Target, a 4Fe-4S dicluster domain-containing protein from a Candidatus Lokiarchaeota archaeon: MKRLKINEKRCTGCTQCILVCPINLQIEPKLKQGVIPPKKDSKTDLIMRVINGKTTLIHPEYCYNKDFDFECERCVKICPTGAFQIIDEE

Starting nanobody: QVQLVESGGGLVQAEGSLRLSCLVSGDSIPYILMGWYRQAPGKQREFVARILDPDFIKYADSVRGRFTISKDNSKKTLYLQMGSLQPEDTAVYYCRLNSYEAYWGQGTQVTVSS

Structure prediction before any mutation:
């Protein structure tokens, strides 16, 4: 089963992954560069946010699961430092 | 409280068409992943189609080319346009919303006569 992972050490906090994620855009349609997304309850929060200068995966289970099996690579492709990986886990 | 209500089912002759609708009502929650599932008598519930947005749509192989999923977020409605219907498409069709939890509708019966 595939899972999204992030290497925080490579992350610069540039926010590009936040803005291109189709799941984030479903949750918050008005995401904008340079604007901190509104606070949300933890259960209904974005899949990922920049927290303390680094992208944090809040709900990594929203992508690459039995119901969400699209081959989405938007965050992987947009990240300038290659911080994201999609890995196979047993 | 979130509710999913399917409509548009019924009896149709083989090669006919139906359009299913699923209205999402209740408290504001994100509409992350929506889809259609179906369950024929004596069978397990099976995947039919799912949509995140127009760039991310998937169909079961058995319905590809015959069914079209779409949604209208402003109307909070998920659609399934079913064409070239066959008797094996006979089932109860369920709408599903996958957000922080999975929500299911009550189902709508589709019966395809030969």
């Amino acid at each position: 089963m595939k899972r999204l992972k992030i290497n925080e050490k490579r992350c610069t906090g540039c926010t590009q992954c936040i803005l291109v994620c189709p799941i984030n855009l479903q949750i918050e349609p008005k995401l904008k560069q340079g604007v901190i997304p509104p606070k949300k309850d933890s259960k209904t929060d974005l899949i990922m946010r920049v927290i303390n200068g680094k992208t944090t995966l809040i709900h990594p289970e929203y992508c690459y699961n039995k119901d969400f099996d699209f081959e989405c690579e938007r965050c992987v492709k947009i990240c300038p430092t290659g911080a994201f990986q999609i890995i196979d886990e047993e | 409280q979130v509710q999913l209500v399917e409509s548009g089912g019924g009896l149709v002759q083989a090669e006919g068409s139906l359009r299913l609708s699923c209205l999402v009502s209740g408290d504001s929650i994100p509409y992350i992943l929506m889809g259609w599932y179906r369950q024929a008598p004596g069978k397990q519930r099976e995947f039919v189609a799912r949509i995140l947005d127009p760039d991310f749509i998937k169909y079961a192989d058995s319905v590809r080319g015959r069914f079209t999923i779409s949604k209208d977020n402003s109307k909070k409605t998920l659609y399934l346009q079913m064409g070239s219907l066959q008797p094996e498409d006979t089932a109860v069709y369920y709408c599903r919303l996958n957000s922080y939890e999975a929500y299911w509708g009550q189902g709508t019966q589709v019966t395809v006569s030969s």

The site combines helical target residues, including P22, I23, Q26, I27, Y62 and R74, with an acidic, aromatic loop running from N65 to C72. The nanobody meets it with hydrophobic residues from CDR1 and CDR2, while its R50, K58, R96 and D55 form salt bridges. Numbering is sequential along each chain and follows no antibody scheme. All structures and binding effects here are computed, not measured.

The first variant, Y100G, is expected to be a stronger binder than the starting design. The CDR3 tyrosine rests against the target's T44, whereas glycine only grazes E61 and N65. Elsewhere, the binder's P30 gains target Y62, L52 trades packing with Q26 for F70, and framework N73 hydrogen-bonds to Q26. Removing the ring may let the rest of the interface settle. This variant becomes the parent.

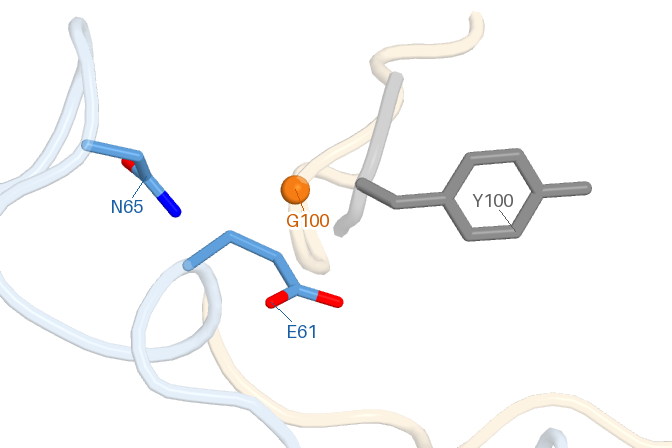
Y100G beside target E61 and N65, with the old side chain gray, the new one orange and target residues blue. Throughout, dashed lines are the polar contacts of just the one model drawn; only those that persist from model to model count as bonds in the text.

P30Y+I57L should bind much more weakly. In CDR1, proline lies against the target's I27, T44 and Y62, but tyrosine finds no lasting contact, although neighboring I29 picks up T44. Either CDR2 residue at 57 only brushes target F70. The lost proline packing is the likelier cause, though the mutations are not separated.

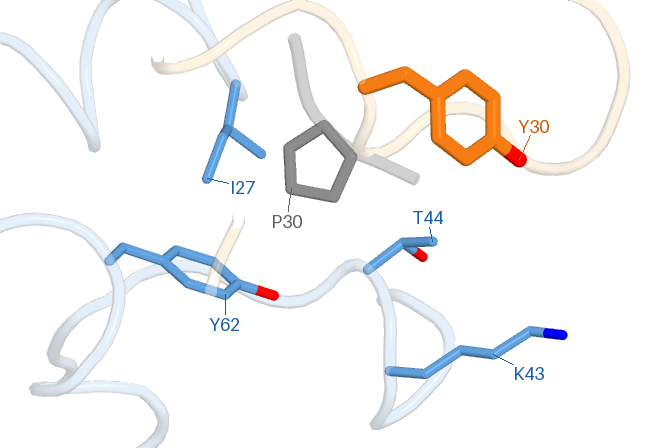
P30Y with target I27, K43, T44 and Y62.

For K58R+G100L, the prediction is far weaker binding, and the complex cannot be modelled reliably. The parent's K58 hydrogen-bonds to the backbone of target D69 and lies along D69 and F70. Arginine keeps the charge but changes the geometry, while leucine returns bulk to position 100. Either could be responsible.

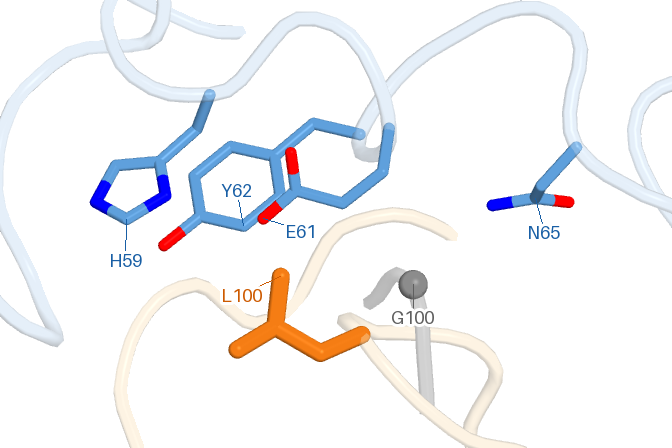
G100L near target H59, E61, Y62 and N65.

D53R+F56P is also expected to be a much weaker binder, with no dependable placement on the target. In CDR2, D53 only skims target P22 and Q26, but F56 sits against F70, C72 and R74. Proline would remove that aromatic surface and constrain the backbone, and the charge reversal at 53 may add to the cost.

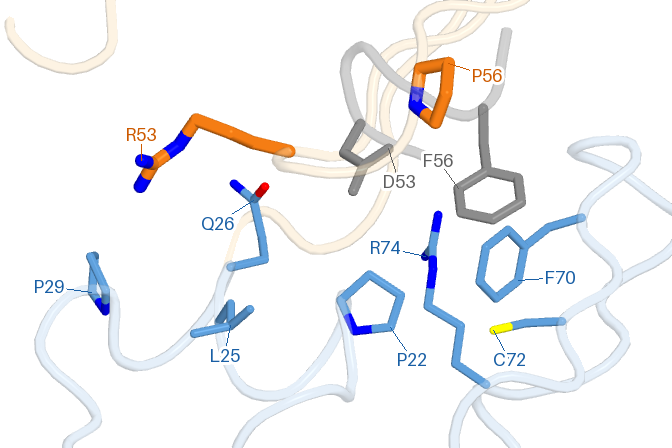
D53R+F56P with target residues including P22, Q26, F70, C72 and R74.

With Y31I+D53G, predicted binding strengthens. Both positions are marginal, only brushing target Q26 afterward, and the contact changes lie mostly elsewhere. The binder's L52 gains target I23 and gives up its backbone hydrogen bond to Q26, N73 bonds to the Q26 backbone, and S99 leaves Y62. Smaller side chains may let the loops reseat. Both mutations join Y100G in the new parent.

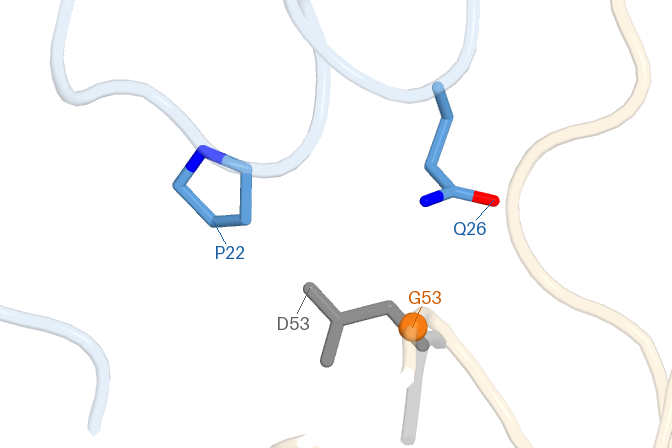
D53G beside target P22 and Q26.

I32G is expected to weaken binding sharply, and no trustworthy complex emerges. This CDR1 isoleucine lies against the target's I23, I27 and Y62. Glycine leaves nothing to cover that hydrophobic patch and probably loosens the loop too.

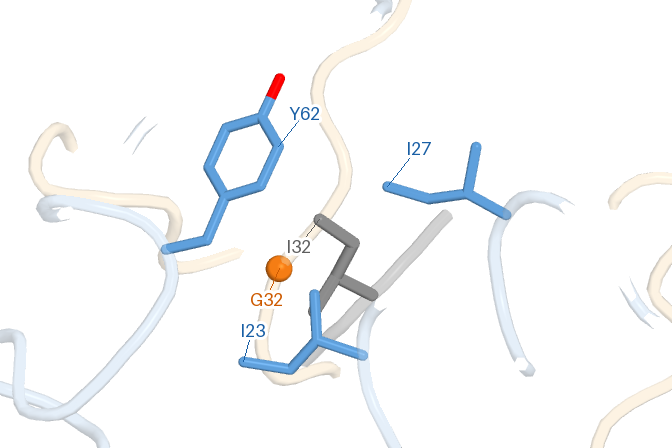
I32G with target I23, I27 and Y62.

G100R likewise gives a far weaker predicted binder. Where glycine skirts target E61, Y62 and N65, arginine lies against K43, another positive residue. Despite some new packing elsewhere, the binder's P30 loses target Y62, L33 loses D67, and R50 loses its hydrogen bond to the D67 backbone. As with the original tyrosine, a large side chain here seems to disturb more useful contacts.

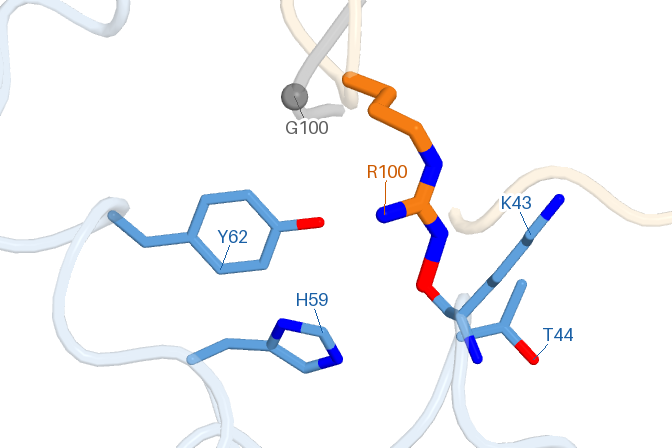
G100R near target K43, T44, H59 and Y62.

N98V should be a weaker binder. In the parent, this CDR3 asparagine hydrogen-bonds to target N65 and D67, whereas valine can only lean against D67. The binder's L33 and R50 also let go of D67, with R50 bonding to the D69 backbone instead. This polar stretch of loop appears to need a hydrogen-bonding partner.

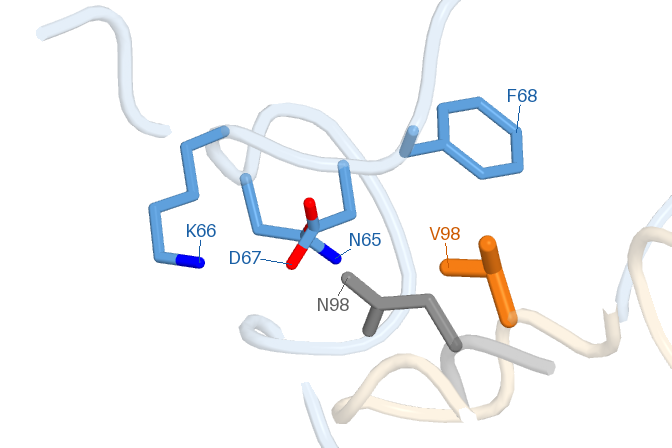
N98V with target N65, K66, D67 and F68.

A large drop in predicted binding follows G53E+P54V. Glutamate makes a new salt bridge to target R74, while valine loses the proline's light touch on Q26. The binder also loses P30's contact with target Y62, I32's with I23, and the salt bridge from R50 to D69. Replacing adjacent glycine and proline plausibly reshapes CDR2, at a cost that one new ion pair does not repay.

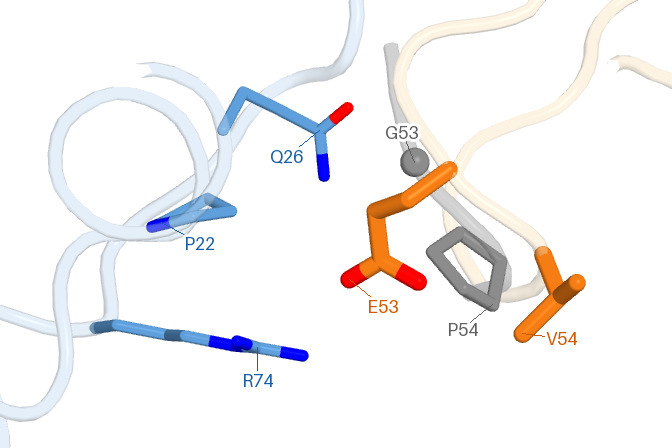
G53E+P54V with target P22, Q26 and R74.

P30S+G100Y is expected to be a far weaker binder. Serine hydrogen-bonds to the backbone of target T44 but gives up the proline's packing with I27, T44 and Y62. The restored tyrosine lies against target K43, and the binder's N98 loses its bond to N65. Both mutations echo earlier unfavorable choices, so the cost may be shared.

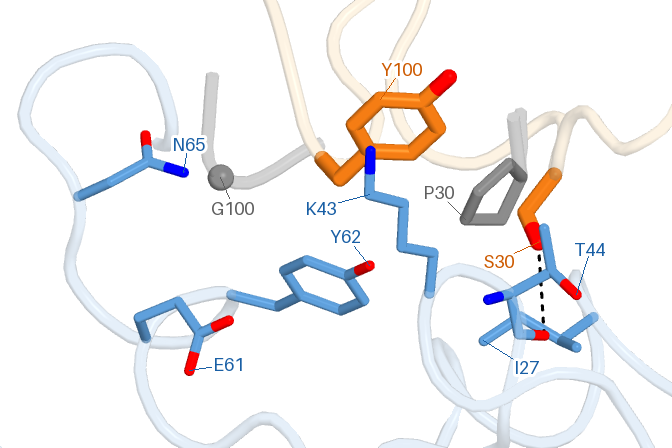
P30S+G100Y with target I27, K43, T44, E61, Y62 and N65.

I31Y+L33F also comes out much weaker in predicted binding. Position 31 still only grazes target Q26. Phenylalanine keeps the leucine's contacts with target F68 and F70 but loses D67, and the binder's R50 stops packing with D67 and F70. The larger ring may crowd R50, though this pair alone cannot establish that.

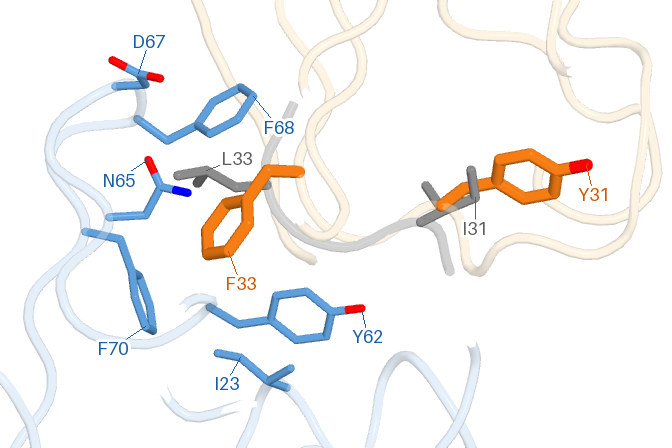
I31Y+L33F with target residues including D67, F68 and F70.

G53N+G100S should bind far more weakly. Asparagine just reaches target P22 and Q26, and serine just reaches K43 and Y62. New hydrogen bonds appear elsewhere, but the binder's P30 loses target Y62, and L33 and R50 lose contacts with D67. One or both glycines may supply clearance or a backbone shape that even modest side chains disrupt.

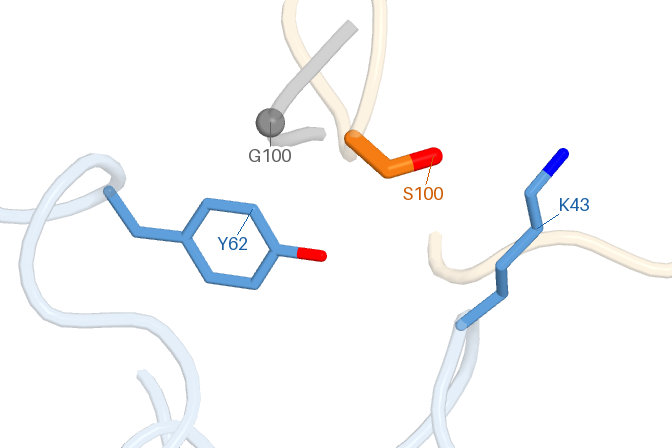
G100S near target K43 and Y62.

D55E is expected to be a much weaker binder. Both acids form the salt bridge from CDR2 to target R74, but with glutamate the binder's L33 and R50 lose their hold on D67. The extra methylene may shift the binder as it maintains the ion pair, although the contacts explain the size of the loss poorly.

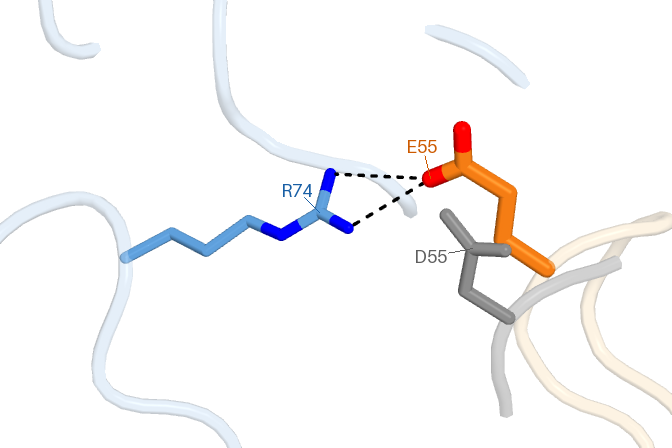
D55E with target R74.

I31Y on its own weakens predicted binding. Either residue only brushes target Q26, and the sole contact change is that the binder's S99 regains Y62, which offers no explanation. Still, this isolates a benefit of isoleucine in the parent, and suggests that L33F adds to the larger loss seen with I31Y+L33F.

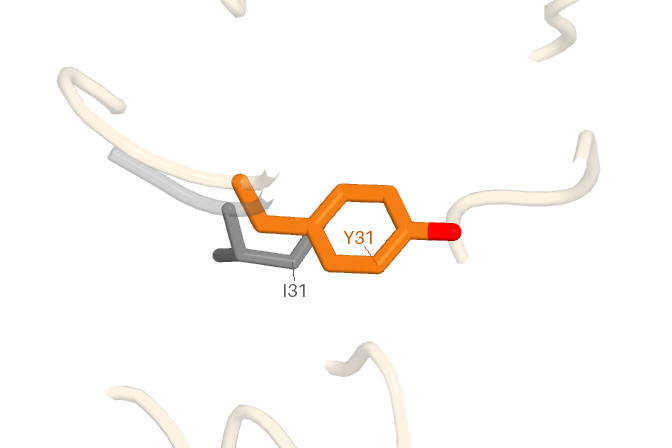
I31Y, with no target residue close enough to be drawn.

F56Q makes for a far weaker predicted binder. The phenylalanine spans target P22, F70, C72 and R74, while glutamine retains only F70. A flexible polar side chain seems a poor substitute for the broad ring, consistent with the earlier variant carrying proline here.

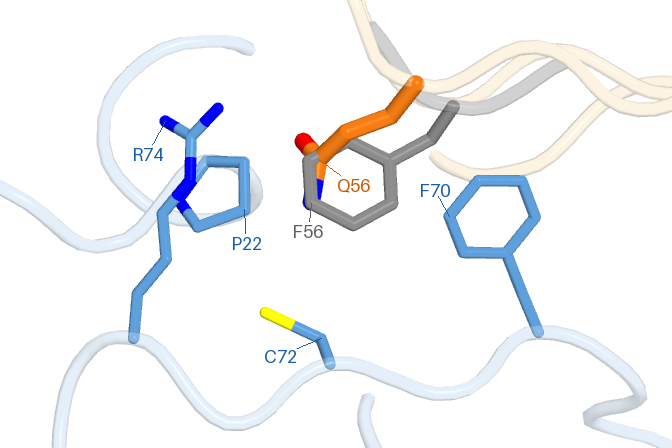
F56Q with target P22, F70, C72 and R74.

L33R, too, is expected to be a much weaker binder. Arginine hydrogen-bonds to the backbone of target Y62 and keeps F68, but loses the leucine's D67 and F70 contacts. The binder's R50 and R96 also stop packing with D67, and L52 with F68. Despite the nearby acids, this position appears to suit a compact hydrophobe, as the phenylalanine variant also suggests.

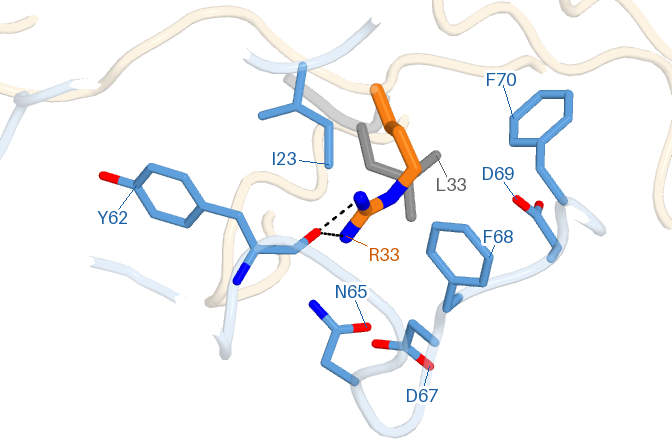
L33R with target residues including Y62, D67, F68 and F70.

The best design overall is Y31I+D53G+Y100G, which has a confidently modelled interface and is expected to be a stronger binder than the start: QVQLVESGGGLVQAEGSLRLSCLVSGDSIPIILMGWYRQAPGKQREFVARILGPDFIKYADSVRGRFTISKDNSKKTLYLQMGSLQPEDTAVYYCRLNSGEAYWGQGTQVTVSS

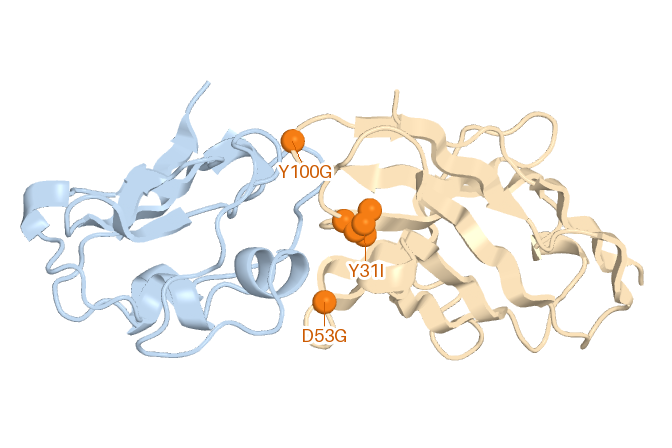
The final complex, with the target pale blue, the binder pale orange and the side chains that differ from the start as orange spheres.

For this target, the predictions favor closely fitted hydrophobic side chains. The binder's P30 and I32 cover the target patch around I23, I27 and Y62, L33 and L52 meet F68 and F70, and aromatic F56 spans P22, F70, C72 and R74. Around them, the binder needs matched polar groups: R50 and K58 toward target D69, R96 toward D67, N98 toward N65 and D67, the short acid D55 toward R74, and framework K71 and N73 toward Q26. At the binder's margins, the predictions favor isoleucine over tyrosine at 31 and glycine at 100, with glycine at 53 supported only by combined mutations. They argue against bulk at 100, shrinking or polarizing the hydrophobic anchors, and accepting a new hydrogen bond or salt bridge at the expense of existing contacts with target Y62 and D67.